# Side-chain replacements in a minibinder against a MalT-like TPR domain

The target was a MalT-like TPR region domain-containing protein from Planctomycetia, possibly a single domain of it. Its site was almost entirely helical, and the binder had 76 residues. All structures and changes in binding were computed, and none was checked by measurement.

Target sequence: MATPPFELAVAQRWFAIEFNNEGWKLIESVNRTSADVERMIHLAHAACLHWLSAGDSLNHQRAQCLLATAYSAALLPEAAVRHAQRCLELAQENADRQSPFDRASSFGCAARAAQLAGDVATARTYYDEVLKSVSAFDEPGDRELIGQLYPAPPR

Starting binder: SQEEVIAAARGVNSQPFAMLRNALIKWLKSKPEGSYVSADEVAKYLKDLVFEELKDVVPVTEESFDEFMDKVKENL

The site included an aromatic and polar stretch from target Arg13 to Glu28 and an acidic patch around target Glu139 and Asp142. Each variant was made from, and compared with, the best binder so far, called the template.

## 1. Positions 21, 25, 58 and 67

Adding arginine 21 to glutamine, isoleucine 25 to threonine, valine 58 to alanine and glutamate 67 to lysine was predicted to make binding far weaker. No reliable complex emerged. Binder Arg21 and Glu67 had formed salt bridges with target Asp142 and Lys25, so neutralizing one and reversing the other plausibly contributed.

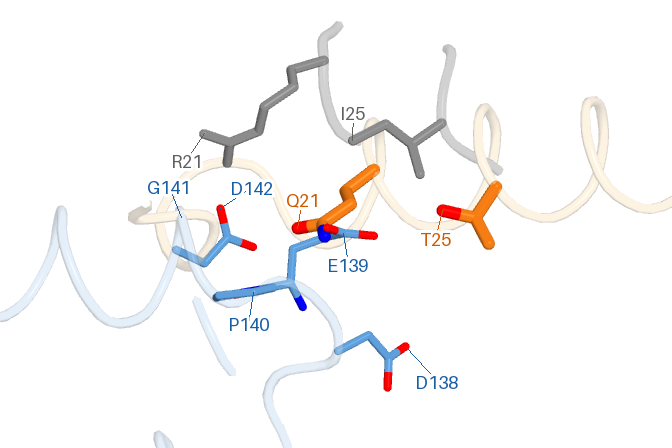
Arginine 21 to glutamine and isoleucine 25 to threonine, overlaid on the template pose near target Glu139 and Asp142, with old side chains gray, new ones orange and target residues blue. The close-ups each come from a single predicted structure, whose polar contacts are dashed; the text counts only contacts that most of the models share.

## 2. Positions 13, 14, 15 and 64

After asparagine 13 to glutamate, serine 14 to aspartate, glutamine 15 to asparagine and serine 64 to aspartate, the binder likely bound far more loosely. Its placement became uncertain. The added acids may have been repelled by the acidic site, and a shorter amide may have missed the hydrogen bond that binder Gln15 made to target Trp24.

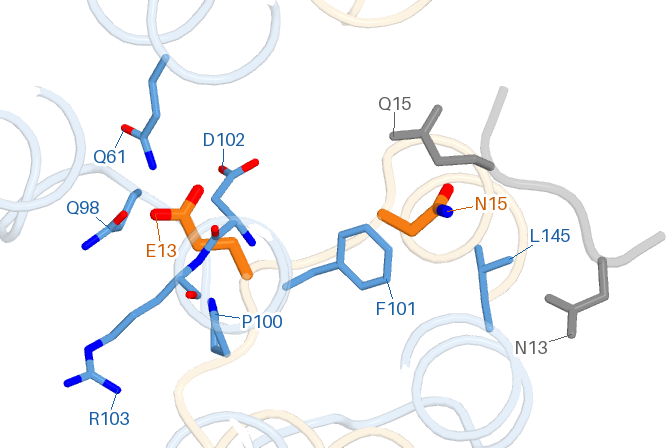
Glutamine 15 to asparagine and asparagine 13 to glutamate, overlaid on the template pose, with target Phe101 and Leu145.

## 3. Positions 57 and 60

Grafting valine 57 to glutamate and valine 60 to threonine onto the template improved its predicted grip. These loop positions still only grazed target Arg62 and Ile17, respectively. However, binder Ser64 gained hydrogen bonds to target Glu18 and Asn21, while binder Ile25 eased away from target Glu139. The benefit may therefore have been indirect. This variant became the template.

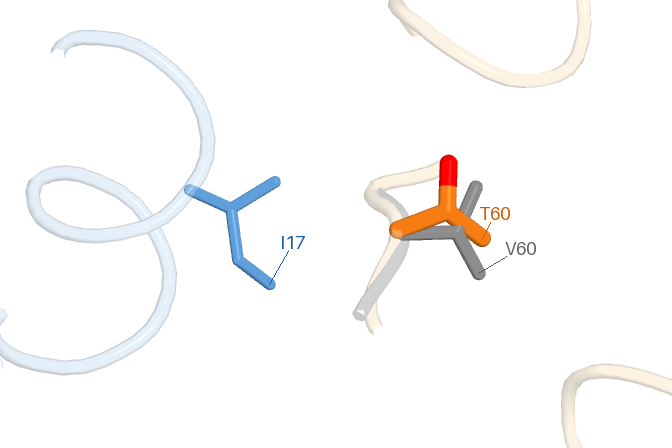
Valine 60 to threonine beside target Ile17.

## 4. Positions 19 and 57

Taken together, methionine 19 to isoleucine and glutamate 57 to alanine appeared strongly to disfavor binding in the model. Binder Ile19 lost methionine's faint contact with target Arg62, while Ala57 stayed marginally in touch with it. Such small differences did not explain the outcome.

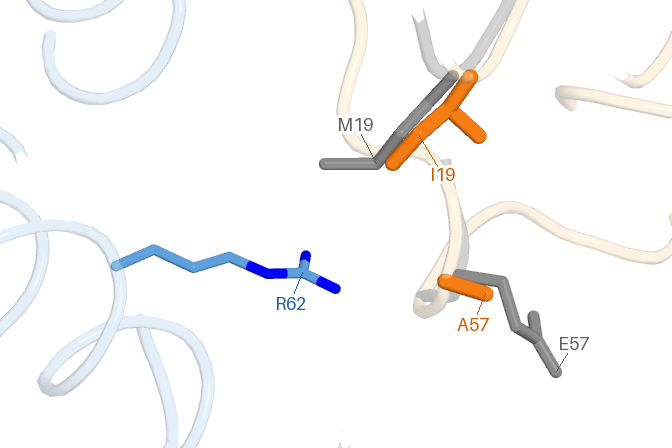
Glutamate 57 to alanine and methionine 19 to isoleucine near target Arg62.

## 5. Positions 13, 16, 19 and 60

Per the model, binding after asparagine 13 to lysine, proline 16 to tyrosine, methionine 19 to arginine and threonine 60 to valine moved sharply downward. No dependable pose was found. Binder Asn13 had hydrogen-bonded to the backbone of target Gly141, and Pro16 had rested against target Asn21 and Trp24. Larger residues may have fitted neither place.

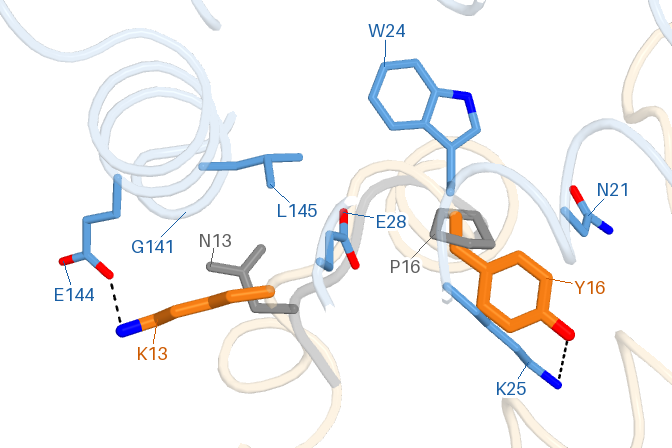
Proline 16 to tyrosine and asparagine 13 to lysine with target Asn21, Trp24 and Gly141.

## 6. Positions 16 and 18

The computed outcome of proline 16 to leucine and alanine 18 to lysine was a large loss of engagement. The complex was left undefined. Leucine may have disturbed the fit of binder Pro16 against target Trp24, or lysine may have crowded target Asp142 and Leu145, which alanine had only brushed.

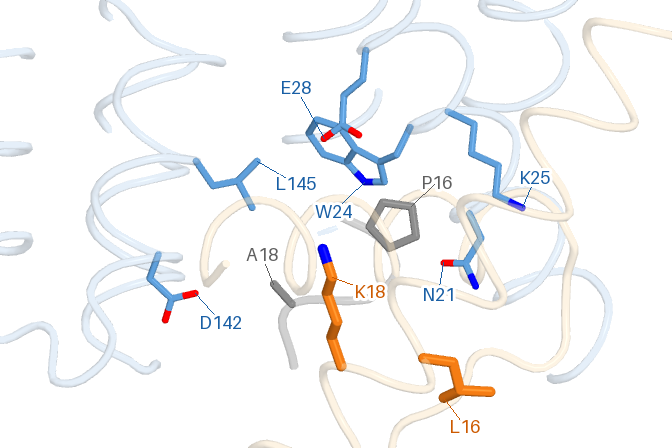
Proline 16 to leucine and alanine 18 to lysine, overlaid on the template pose near target Trp24, Asp142 and Leu145.

## 7. Positions 19 and 48

Adding methionine 19 to phenylalanine and aspartate 48 to glutamate was expected to leave binding about the same. The new ring lay against target Arg62 and Phe101, and binder position 48 remained outside the interface. Binder Asn13 and Glu57 gained hydrogen bonds to target Glu144 and Arg62. The extra contact brought no clear predicted benefit, and the template was retained.

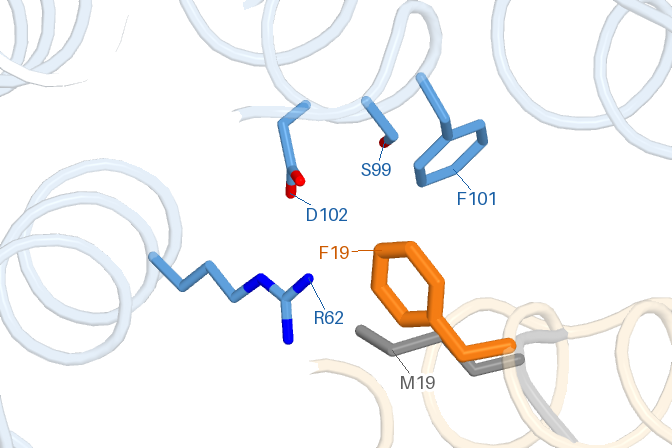
Methionine 19 to phenylalanine beside target Arg62 and Phe101.

## 8. Positions 13 and 18

After asparagine 13 to aspartate and alanine 18 to asparagine, the binder was predicted to bind much more loosely. It could not be placed reliably. Aspartate resembles asparagine in shape but lacks its hydrogen-bond donor, which may have mattered at target Gly141. Added bulk at binder position 18 was another possible cause.

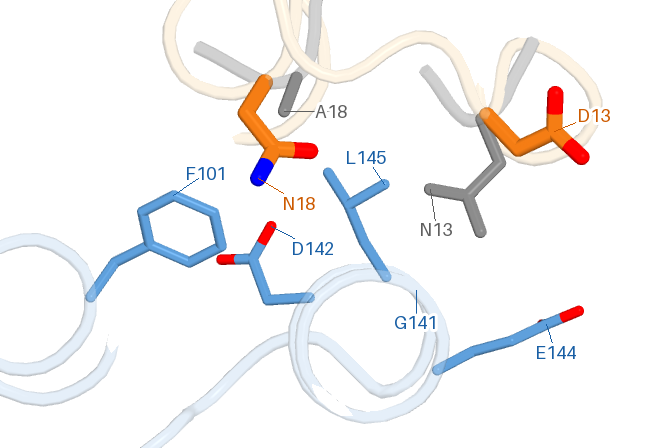
Asparagine 13 to aspartate and alanine 18 to asparagine, overlaid on the template pose near target Gly141, Asp142 and Leu145.

## 9. Positions 14 and 64

Grafting serine 14 to phenylalanine and serine 64 to asparagine onto the template loosened its modelled grip. Binder Phe14 spread over target Trp24, Lys25 and Glu28, but Asn13 left target Gly141 for Glu144. Binder Asn64 kept the hydrogen bond to target Asn21 and lost that to Glu18. The new packing apparently did not compensate.

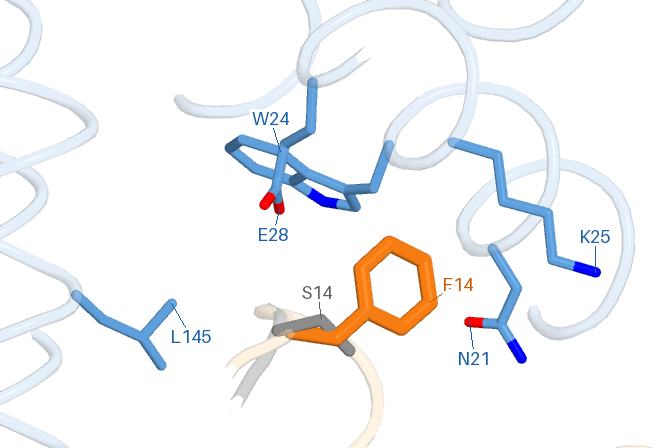
Serine 14 to phenylalanine with target Trp24, Lys25 and Glu28.

## 10. Positions 25 and 63

As a pair, isoleucine 25 to phenylalanine and glutamate 63 to valine were computed to disfavor binding heavily. Binder Phe25 reached target Glu139, but Val63 lost glutamate's hydrogen bond and packing with target Trp14. The pose shifted, and binder Lys55 released target Arg13. These losses seemingly outweighed removing a like charge near target Glu18.

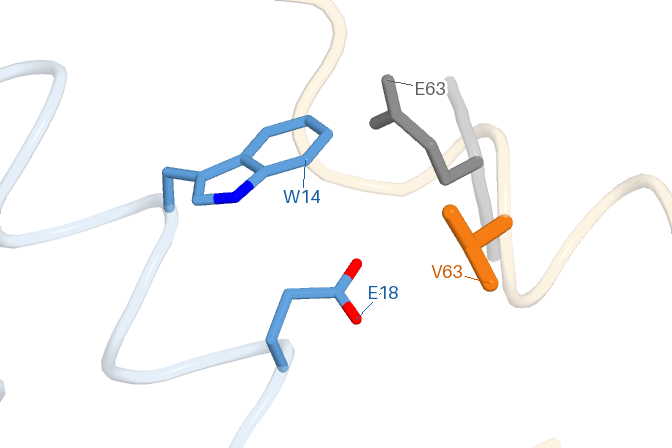
Glutamate 63 to valine near target Trp14 and Glu18.

## 11. Positions 10, 14, 55 and 57

Predicted binding after arginine 10 to glutamine, serine 14 to alanine, lysine 55 to arginine and glutamate 57 to lysine fell steeply. Binder Gln10 offered target Glu139 only a hydrogen bond in place of a salt bridge. Binder Arg55 kept the backbone bond to target Arg13, but Lys57 withdrew from target Arg62, perhaps through repulsion. Hydrogen bonds to target Gly141 and Trp14 also disappeared.

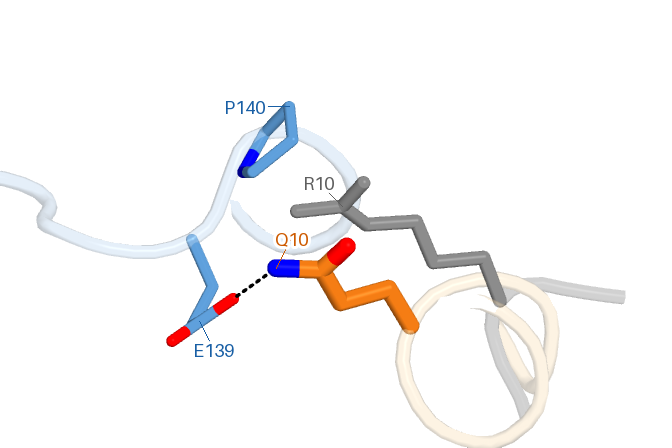
Arginine 10 to glutamine beside target Glu139 and Pro140.

## 12. Positions 13, 16, 55 and 56

The modelled outcome of asparagine 13 to tyrosine, proline 16 to aspartate, lysine 55 to arginine and aspartate 56 to asparagine was a severe loss. No credible arrangement remained. Tyrosine may have been too bulky at target Gly141, and aspartate a poor partner for the ring of target Trp24.

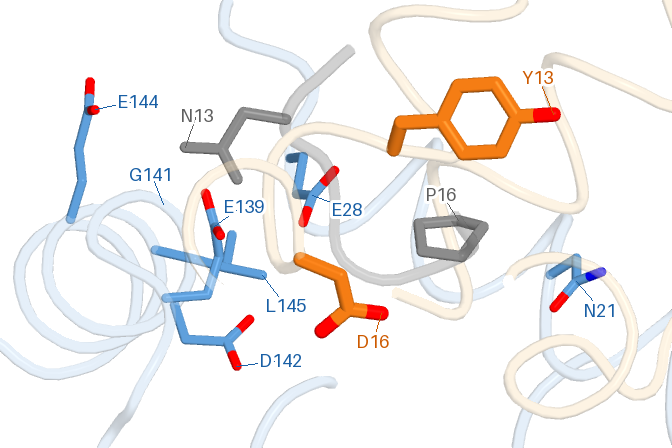
Asparagine 13 to tyrosine and proline 16 to aspartate, overlaid on the template pose near target Asn21 and Gly141.

## 13. Positions 10, 15, 16 and 22

Adding arginine 10 to glutamine, glutamine 15 to serine, proline 16 to arginine and asparagine 22 to glutamine was expected to weaken binding greatly. The pose was unresolved. The original residues had held target Trp24, Glu139 and Asp142 between them, so no single cause could be assigned.

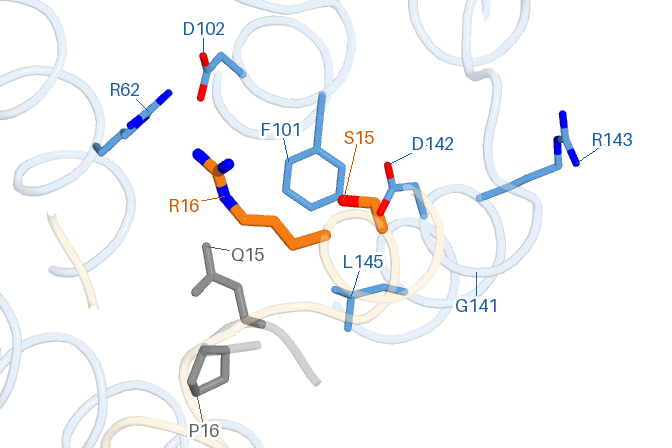
Glutamine 15 to serine and proline 16 to arginine, overlaid on the template pose, with target Phe101, Asp142 and Leu145.

## 14. Positions 16 and 19

After proline 16 to alanine and methionine 19 to proline, the binder likely bound much less tightly. Binder Ala16 touched target Asn21 but no longer Trp24, and Gln15 lost its hydrogen bond to that tryptophan while meeting target Phe101. Binder Pro19 made no lasting contact and may have distorted the second helix.

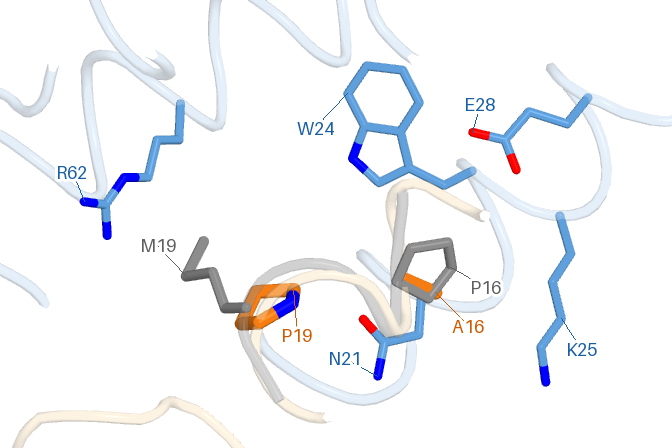
Proline 16 to alanine and methionine 19 to proline with target Asn21, Trp24 and Arg62.

## 15. Positions 7, 25, 37 and 45

Grafting alanine 7 to lysine, isoleucine 25 to valine, valine 37 to lysine and tyrosine 45 to alanine onto the template tightened its predicted grip. Binder Val25 skimmed target Glu139 as isoleucine had, and the other positions stayed clear of the target, so contacts did not explain the gain. The lysines may have complemented the acidic site from a distance. This variant became the template.

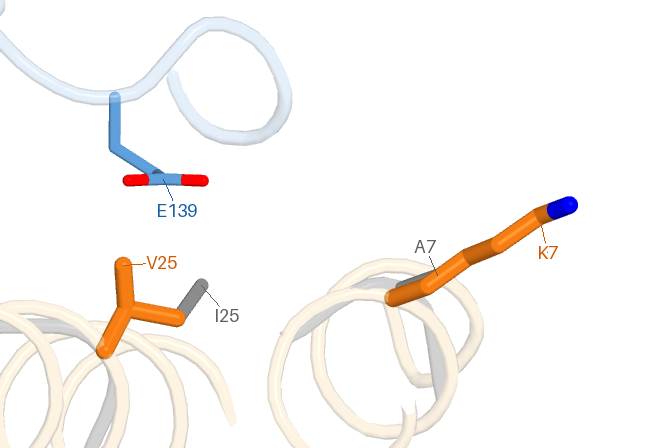
Isoleucine 25 to valine and alanine 7 to lysine, with target Glu139.

## 16. Positions 14 and 21

Together, serine 14 to isoleucine and arginine 21 to threonine appeared in the model to disfavor binding strongly. Binder Ile14 added no real contact, and the short, neutral Thr21 lost the salt bridge to target Asp142. The binder shifted, and its Gln15 lost hydrogen bonds to target Trp24 and Glu28.

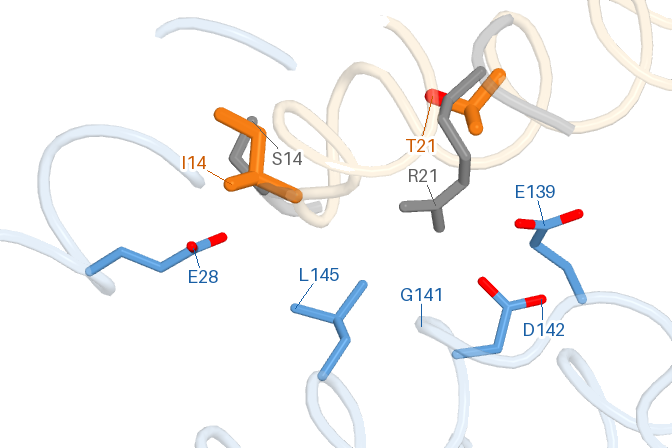
Arginine 21 to threonine and serine 14 to isoleucine with target Glu28, Asp142 and Leu145.

## 17. Positions 15 and 60

Per the model, binding after glutamine 15 to tyrosine and threonine 60 to valine moved downward. Binder Tyr15 leaned against target Trp24 and Phe101 and kept the backbone bond to Glu28, but lost the hydrogen bond to Trp24. Binder Ser64 lost its bonds to target Glu18 and Asn21, mirroring variant 3 and suggesting that Thr60 helped position it.

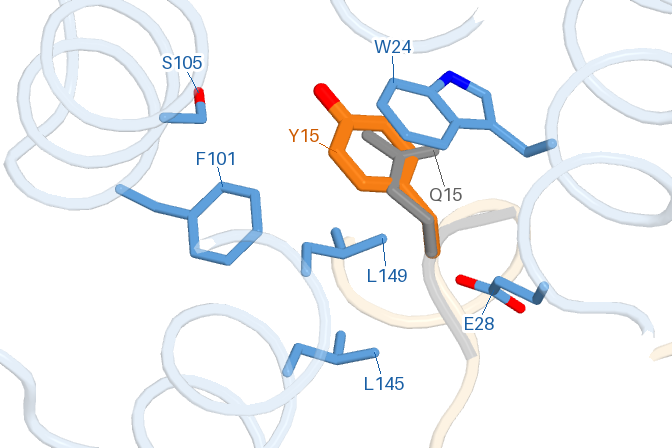
Glutamine 15 to tyrosine with target Trp24, Glu28 and Phe101.

## The final design and the target's preferences

Variant 15 was the best overall, combining its replacements with those of variant 3. It was predicted to bind far better than the starting design, with a confidently modelled interface.

Final binder: SQEEVIKAARGVNSQPFAMLRNALVKWLKSKPEGSYKSADEVAKALKDLVFEELKDEVPTTEESFDEFMDKVKENL

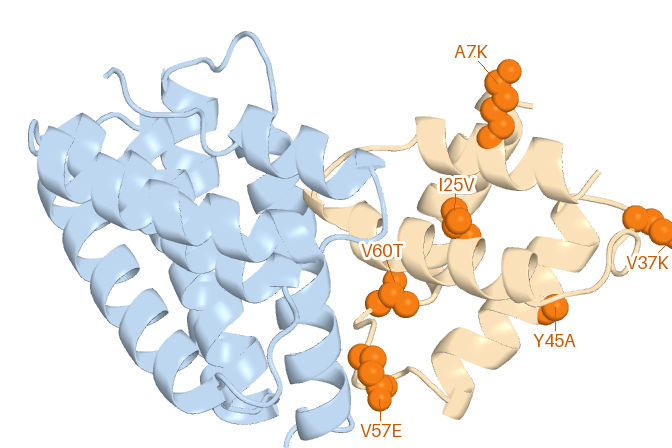
The final complex, with the target pale blue, the binder pale orange and side chains differing from the start as orange spheres.

The predictions favored charges matched to the site: binder Arg10 and Arg21 against target Glu139 and Asp142, and binder Glu67 against target Lys25. They favored amides at binder positions 13, 15 and 22, bonding to target Gly141, Trp24 and Asp142, with compact Pro16 against Trp24. At the other end, binder Pro59 and Thr61 covered target Ile17, Glu63 engaged target Trp14, and the hydroxyls of Thr61 and Ser64 bonded to target Glu18.

Because replacements always came in groups, individual preferences remained inferences. The predictions argued against removing salt bridges, altering binder Asn13, Gln15 or Pro16, enlarging Ala18, or trading hydrogen bonds for aromatic bulk. They favored keeping these contacts intact and varying the periphery, where both predicted gains arose.